# Nanobody variants against a cytidine deaminase

The target is cytidine deaminase from Alphaproteobacteria: MNTPPKSPEEMLITAAQAAKEHSYSPYSNFPVGAAVLLEDGQVFTGTNIENASYGLTCCAERVALFSARTASAAKVAGLAISIGRAGVDLPKESLVPCGACRQVMSEFLAPETPVYVEGNRTFTMGELLPHSFKLTR

The starting nanobody, numbered sequentially rather than by an antibody scheme: EVQLLESGGGLVQPGGSLRLSCAASGRTSSFLSMAWFRQAPGKERELVSEIKRNGSIKYADSVKGRFTISRDNSKNTLYLQMNSLKPEDTAVYYCNAYSLVNNRLEFYWGQGTLVTVSS

The predicted pose of the binder on its target:
């Protein structure tokens, strides 16, 4: 039975931590992992994939969301992020998605969708980007 | 390929003890977590206890101080020692694990073992 747990935060953070081990971050040495839970119970992960041209770098959240969307049209139930090396404490203002990634997240996450960041509180998508840029379909 | 097989359930009087076992086979070294869940009749399945790969352990409030989770990596076996059992502990107990495989979580469940606590 592939039913997600009632409170998926710890499971998703654990998946994000595991994915982070595969980060490609040779330029910053700043690994990030992400895990996306879909309403159909599937969980996809991603890591930051850096490029020498930094504008081409993909954040972990983007990689996870694109993998999930390629596999399924189900809505996103939650997203978790694990930022930085194991054993290194970061200030809470560093434990949030960057602005570009918040826009990517807002394309797929409803405003009420929880975003769990390891070492920080749970955010909603709407808290992270209250007035996301949108186009009429 | 991964299989989880629970054992150790049965009928026990209130205040008694049972020890559940979950034998794991297949690719078990990739487990990020192993856990016990339970489901009482008419209720949702709930987490009882979880042990993560890094060794951290969580218990449901209703079982803290009475239940102890442990894992024997040499035998690939997860245990749940249940002491001071109460009628409200009556449920089917399920072994659970999950792994990260090809950037996706795979969830594994056993078929469950029945624990009945009654006088």
């Amino acid at each position: 039975m592939n039913t997600p747990p009632k409170s998926p935060e710890e499971m998703l953070i654990t998946a994000a931590q595991a994915a982070k081990e595969h980060s490609y971050s040779p330029y910053s040495n700043f690994p990030v992992g992400a895990a996306v839970l879909l309403e159909d119970g599937q969980v996809f992960t991603g890591t930051n994939i850096e490029n020498a041209s930094y504008g081409l770098t993909c954040c972990a959240e983007r990689v996870a969301l694109f993998s999930a969307r390629t596999a399924s049209a189900a809505k996103v139930a939650g997203l978790a992020i694990s930022i930085g090396r194991a054993g290194v404490d970061l200030p809470k203002e560093s434990l949030v998605p960057c602005g570009a990634c918040r826009q990517v997240m807002s394309e797929f996450l409803a405003p009420e969708t929880p975003v769990y960041v390891e070492g920080n509180r749970t955010f909603t998508m709407g808290e992270l980007l209250p007035h996301s840029f949108k186009l009429t379909r | 390929e991964v299989q989880l097989l629970e054992s150790g359930g049965g009928l026990v009087q209130p205040g008694g003890s049972l020890r559940l076992s979950c034998a794991a086979s297949g690719r078990t070294s990739s487990f990020l977590s192993m856990a016990w869940f339970r489901q009482a009749p008419g209720k949702e399945r709930e987490l009882v206890s979880e042990i993560k790969r890094n060794g951290s352990i969580k218990y449901a409030d209703s079982v803290k101080g009475r239940f102890t989770i442990s894992r024997d990596n040499s035998k690939n076996t997860l245990y749940l020692q249940m002491n001071s059992l109460k009628p409200e502990d009556t449920a089917v107990y399920y072994c659970n694990a999950y792994s990260l495989v090809n950037n996706r979580l795979e969830f594994y469940w056993g078929q469950g073992t029945l624990v009945t606590v009654s006088s």

All structures and binding outcomes here are computed predictions, and none has been measured.

## 1. Positions 52, 100 and 104

What happens with Lys52Arg in the binder's CDR2, plus Leu100Tyr and Arg104Tyr in CDR3?

Result: A large predicted loss, with no reliable pose. Originally Lys52 hydrogen-bonds to target Thr14, while Leu100 and Arg104 graze target Thr45 and Gln42. Rigid rings may crowd that strand, but no replacement is tested alone.

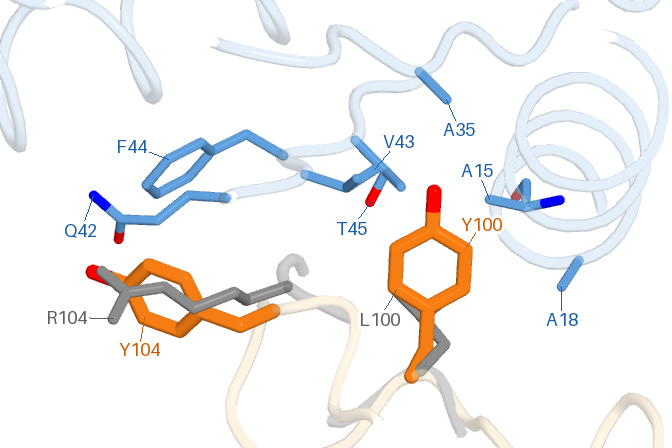
Leu100Tyr and Arg104Tyr near target Gln42, Val43 and Thr45, with old side chains gray, new ones orange and target residues blue. Here and below, any dashes link polar atoms that lie close in one sampled model; the text goes by what most predictions agree on, which may be fewer bonds.

## 2. Positions 53 and 98

How do Arg53Leu in CDR2 and Tyr98Arg in CDR3 fare?

Result: The variant scores far below the start and cannot be placed confidently. Leucine cannot keep Arg53's salt bridge to target Glu21. Tyr98 packs against target Met11 and Thr14, a partly nonpolar patch that probably suits a charge poorly.

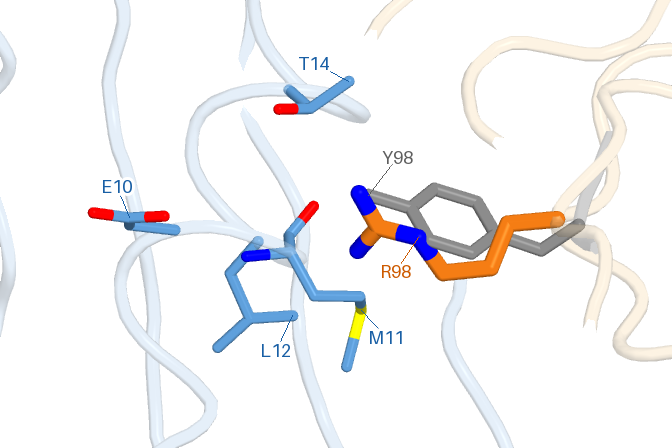
Tyr98Arg beside target Met11 and Thr14.

## 3. Positions 32, 52, 98 and 100

What about Leu32Tyr in CDR1, with Lys52Leu, Tyr98Val and Leu100Phe?

Result: The predicted loss is large, and the docking is uncertain. Leu32 rests on target Ala15, where tyrosine may be too bulky. Leucine cannot make Lys52's hydrogen bond, valine may fall short of target Met11, and position 100 gains bulk.

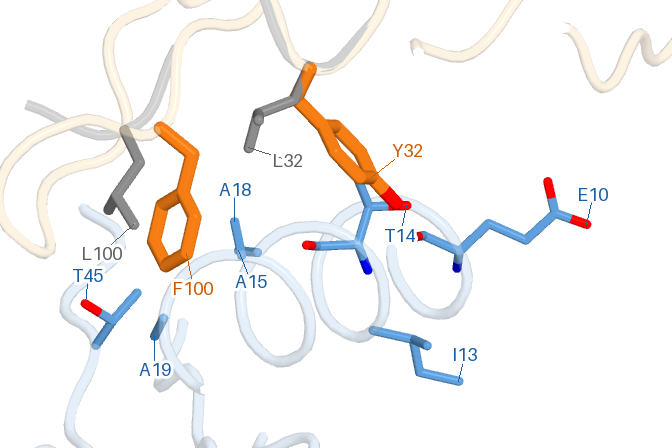
Leu32Tyr and Leu100Phe near target Ala15, Ala18 and Thr45.

## 4. Positions 53, 98 and 107

Where does Arg53Ser lead, combined with Tyr98Leu and Phe107Tyr in CDR3?

Result: A predicted gain, making this the best design so far. Tyr107 keeps phenylalanine's contact with target Met11, trades Asn2 for Pro4, Pro5 and Lys6, and hydrogen-bonds to the Lys6 backbone. Leu98 adds target Lys6 to Met11 and Thr14, and binder Asn103 gains a hydrogen bond to the target's Val43 backbone.

Together these seem to outweigh the loss of the salt bridge to target Glu21 and of Lys52's bond to target Thr14. Ser53 only brushes target Ala18.

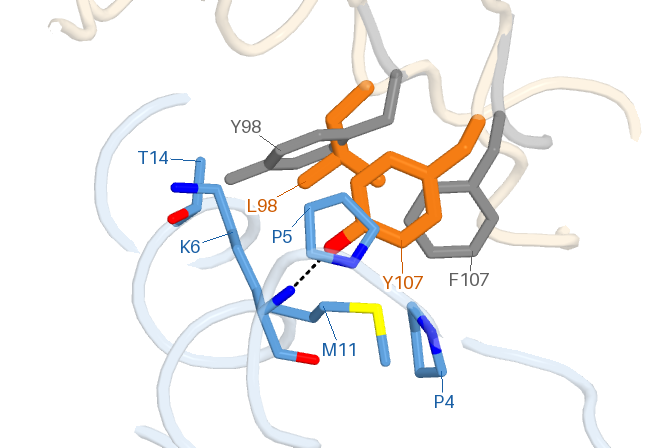
Phe107Tyr and Tyr98Leu with target Pro4, Pro5, Lys6, Met11 and Thr14.

## 5. Positions 50, 96 and 104

What follows from Glu50Tyr in CDR2, with Asn96Trp and Arg104Asn in CDR3?

Result: This scores far below the best design so far, with no dependable pose. In that design, Glu50 forms a salt bridge with target Lys6, and Arg104 hydrogen-bonds to the target's Asp40 backbone. Tyrosine lacks the charge and asparagine may lack the reach. Tryptophan might also crowd target Pro5, which Asn96 just touches.

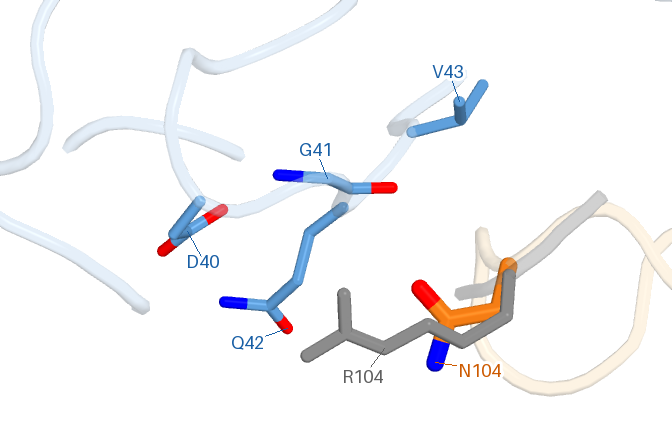
Arg104Asn near target Asp40 and Gln42.

## 6. Positions 100 and 105

How does CDR3 respond to Leu100Gly and Leu105Gly?

Result: A large predicted loss, leaving the binder's position unresolved. Both leucines pack against target Val43, and Leu105 also meets Met11. Glycines remove this hydrophobic cover and probably loosen the loop.

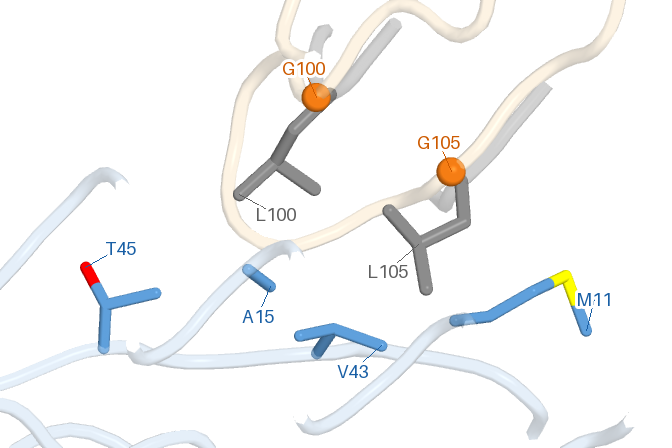
Leu105Gly and Leu100Gly near target Met11 and Val43.

## 7. Positions 32 and 58

What comes of Leu32Met, paired with Lys58Gly in CDR2?

Result: The variant scores above the best design so far and replaces it. Flexible Met32 spreads along the target helix, adding Thr14 and Ala18 to leucine's contact with Ala15. Position 58 has no lasting contact before or after, so its share is unclear.

Elsewhere, Ser53 gains a hydrogen bond to target Glu21, and Tyr107 moves its bond from the target's Lys6 backbone to that of Asn2. Leu98 and Tyr107 stop packing on target Lys6, which now lies near the like-charged binder Lys52.

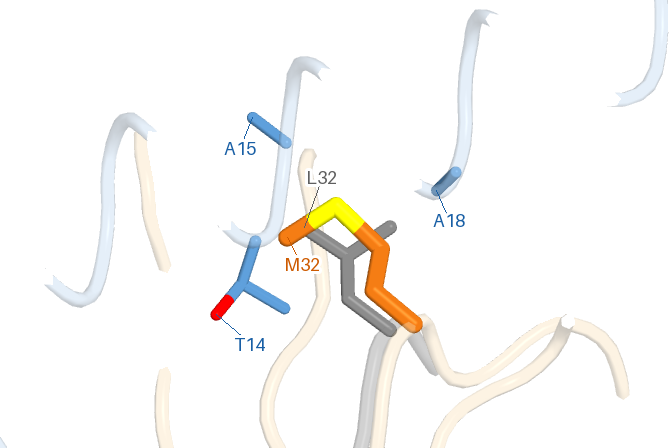
Leu32Met against target Thr14, Ala15 and Ala18.

## 8. Positions 50, 52 and 53

What do Glu50Gln, Lys52Glu and Ser53His do in CDR2?

Result: They bring a predicted loss. The salt bridge with target Lys6 passes from position 50 to Glu52, which gives up lysine's packing and hydrogen bond with target Gln17. His53 packs on target Ala18 and Glu21 but loses serine's hydrogen bond, and binder Asn54 also lets go of Glu21. Relieving the charge repulsion apparently does not repay this weaker hold on the helix.

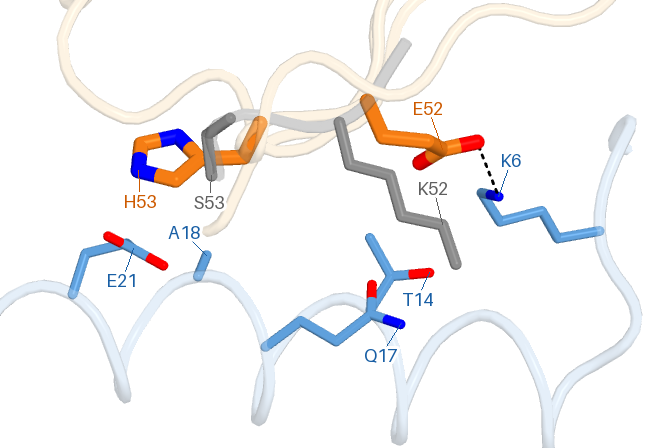
Lys52Glu and Ser53His with target Lys6, Gln17, Ala18 and Glu21.

## 9. Positions 32, 98, 99 and 105

How does Met32Leu fare alongside Leu98Phe, Ser99Ala and Leu105Pro in CDR3?

Result: A predicted gain, and all four replacements carry forward. Phe98 reaches target Lys6 as well as Met11 and Thr14. Leu32 holds target Ala15 and Ala18, while Lys52 takes over Thr14 and escapes the repulsion from Lys6. Tyr107 regains target Lys6 and Arg104 packs on target Gln42, though Ser53 loses its hydrogen bond.

Pro105 keeps target Met11 but releases Val43, and position 99 makes no stable contact either way. Better ring packing and a stiffer loop are both plausible causes.

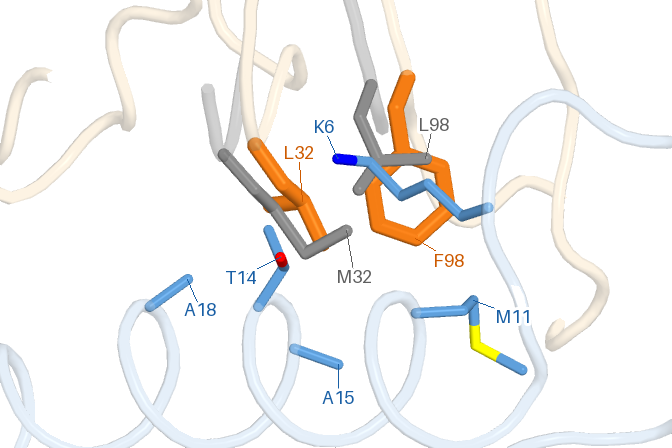
Met32Leu and Leu98Phe with target Lys6, Met11, Thr14, Ala15 and Ala18.

## 10. Positions 32 and 98

What is the effect of Leu32Ile and Phe98Tyr?

Result: The variant scores far below the best design so far and has no trustworthy pose. Isoleucine branches nearer the backbone and may fit target Ala15 and Ala18 poorly. Tyrosine adds a hydroxyl near target Lys6, Met11 and Thr14, yet the starting design accommodates Tyr98, so the cause remains open.

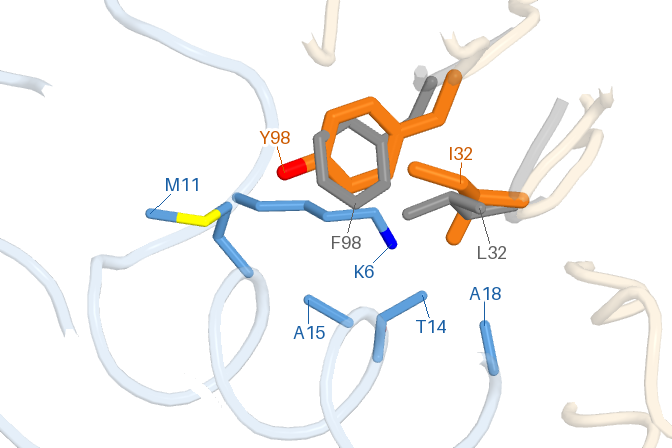
Leu32Ile and Phe98Tyr near target Met11, Thr14, Ala15 and Ala18.

## 11. Positions 50, 103 and 105

What happens when Glu50Ser joins Asn103Asp and Pro105Ile in CDR3?

Result: A large predicted loss, with no convincing docking. Serine cannot form the salt bridge to target Lys6. Asn103 pairs backbone to backbone with target Val43 and packs on Phe44, where a negative charge may be costly. Isoleucine also lifts proline's constraint on the loop beside target Met11.

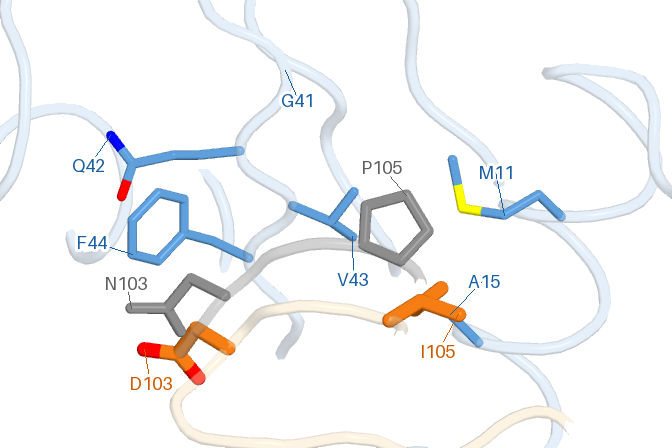
Asn103Asp and Pro105Ile near target Met11, Val43 and Phe44.

## 12. Positions 52 and 103

What do Lys52Met and Asn103His change?

Result: The prediction is essentially level, and the best design so far stays. Met52 only skims target Thr14 and Gln17, losing lysine's hydrogen bond. His103 preserves the contacts with target Val43 and Phe44, adds a hydrogen bond to the Val43 backbone, and packs on Gln42 as binder Arg104 leaves it. The effects may cancel, or both may be small.

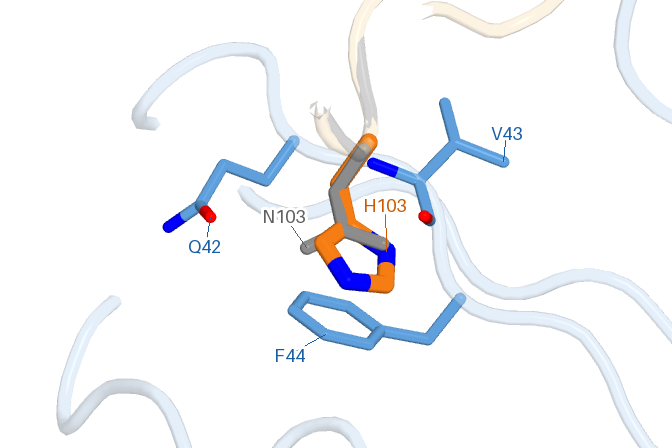
Asn103His beside target Gln42, Val43 and Phe44.

## 13. Positions 32, 33 and 53

What about Leu32Arg and Ser33Gln in CDR1, with Ser53Asn?

Result: The predicted loss is large, and no pose is credible. Arginine puts a charge where leucine covers nonpolar target Ala15 and Ala18. Ser33 lightly touches target Lys6 and Thr14, and Ser53 grazes Ala18, so larger side chains may lack room.

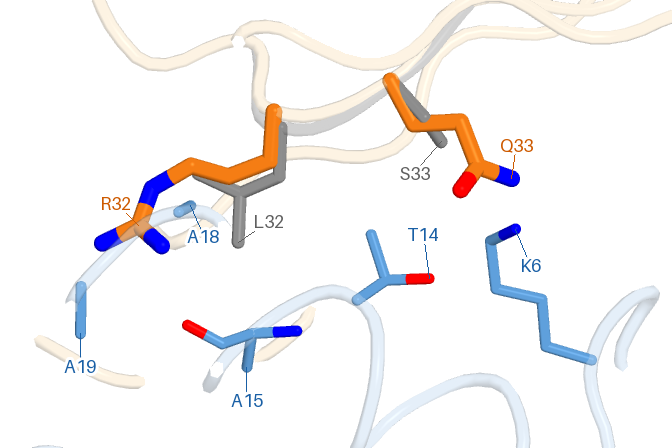
Leu32Arg and Ser33Gln near target Lys6, Thr14, Ala15 and Ala18.

## 14. Positions 104 and 107

Where do Arg104His and Tyr107Phe take the design?

Result: Far below the best design so far, with its placement uncertain. Histidine may not reach the target's Asp40 backbone or Gln42 as arginine does. Phenylalanine keeps the ring that lies against target Pro5 and Lys6, which points tentatively to position 104, though the missing hydroxyl could matter.

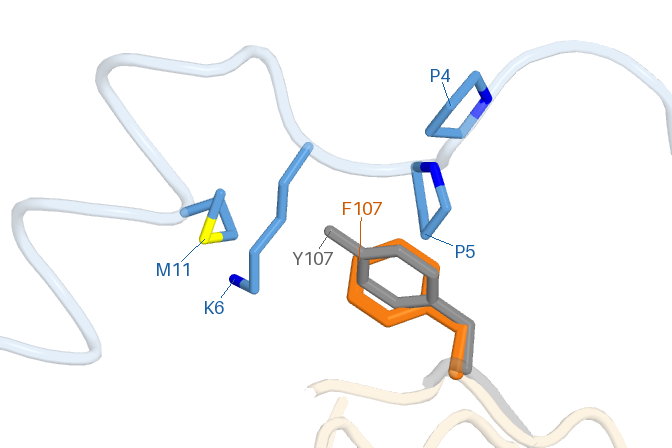
Tyr107Phe near target Pro5, Lys6 and Met11.

## 15. Positions 32, 98 and 103

How do Leu32Ile, Phe98Ile and Asn103Thr perform together?

Result: They give a large predicted loss and no settled pose. All three branch close to the backbone, which may disturb the fit against target Ala15, Met11 and Val43, respectively. Ile32 also appears in variant 10, making it a suspect, but it is never isolated.

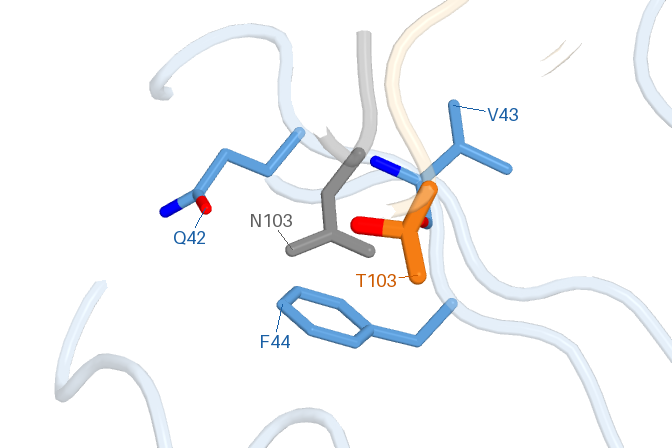
Asn103Thr beside target Gln42, Val43 and Phe44.

## 16. Positions 52, 54 and 104

What follows from Lys52Gly and Asn54Glu in CDR2, with Arg104Thr?

Result: The variant scores below the best design so far. Gly52 gives up target Thr14 and Gln17, and Thr104 gives up Asp40 and Gln42. Glu54 keeps asparagine's packing on target Glu21, hydrogen-bonds to it through the backbone and reaches Gln17, but it also brings like charges together. New contacts from Asn103 and Pro105 to target Val43 seem insufficient to compensate.

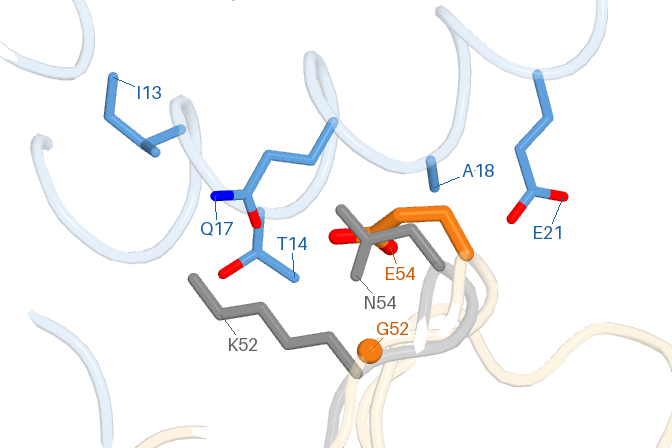
Asn54Glu and Lys52Gly with target Thr14, Gln17 and Glu21.

## What the predictions favor

Variant 9 is the best overall, scoring far above the start with a confidently predicted interface. It carries Arg53Ser, Lys58Gly, Tyr98Phe, Ser99Ala, Leu105Pro and Phe107Tyr.

Its sequence is: EVQLLESGGGLVQPGGSLRLSCAASGRTSSFLSMAWFRQAPGKERELVSEIKSNGSIGYADSVKGRFTISRDNSKNTLYLQMNSLKPEDTAVYYCNAFALVNNRPEYYWGQGTLVTVSS

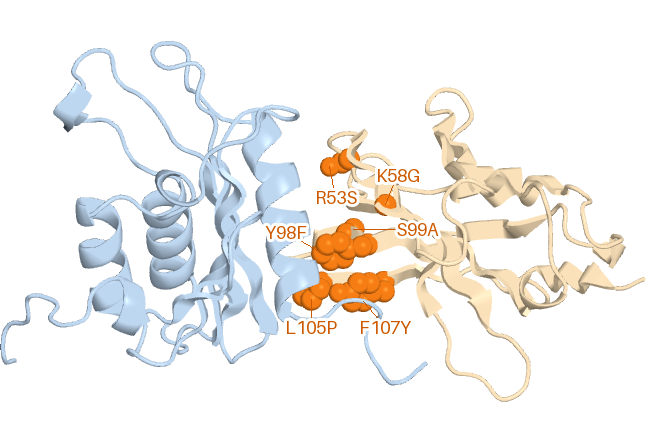
The whole final complex, with the target pale blue, the binder pale orange and side chains that differ from the start as orange spheres.

On the target helix, the predictions favor nonpolar cover: binder Leu32 or Met32 over Ala15 and Ala18, Phe98 or Leu98 over Met11 and Thr14, and Pro105 or Leu105 against Met11. Binder Lys52 and Asn54 add polar side chains at target Gln17 and Glu21.

At the target's N-terminus, they favor binder aromatics Phe37, Tyr107 and Trp109 around Pro5, framework Arg45 at Met1 and Thr3, and acidic Glu50 opposite Lys6. Along the target strand, they favor binder Leu100 on Val43, a neutral Asn103 or His103 pairing with its backbone, and a long Arg104 reaching Asp40.

Because replacements come in groups, the cautions are tentative. Avoid charges over the nonpolar patches, isoleucine or tyrosine at binder position 32, glycines at 100 and 105, and giving up Glu50 or Arg104.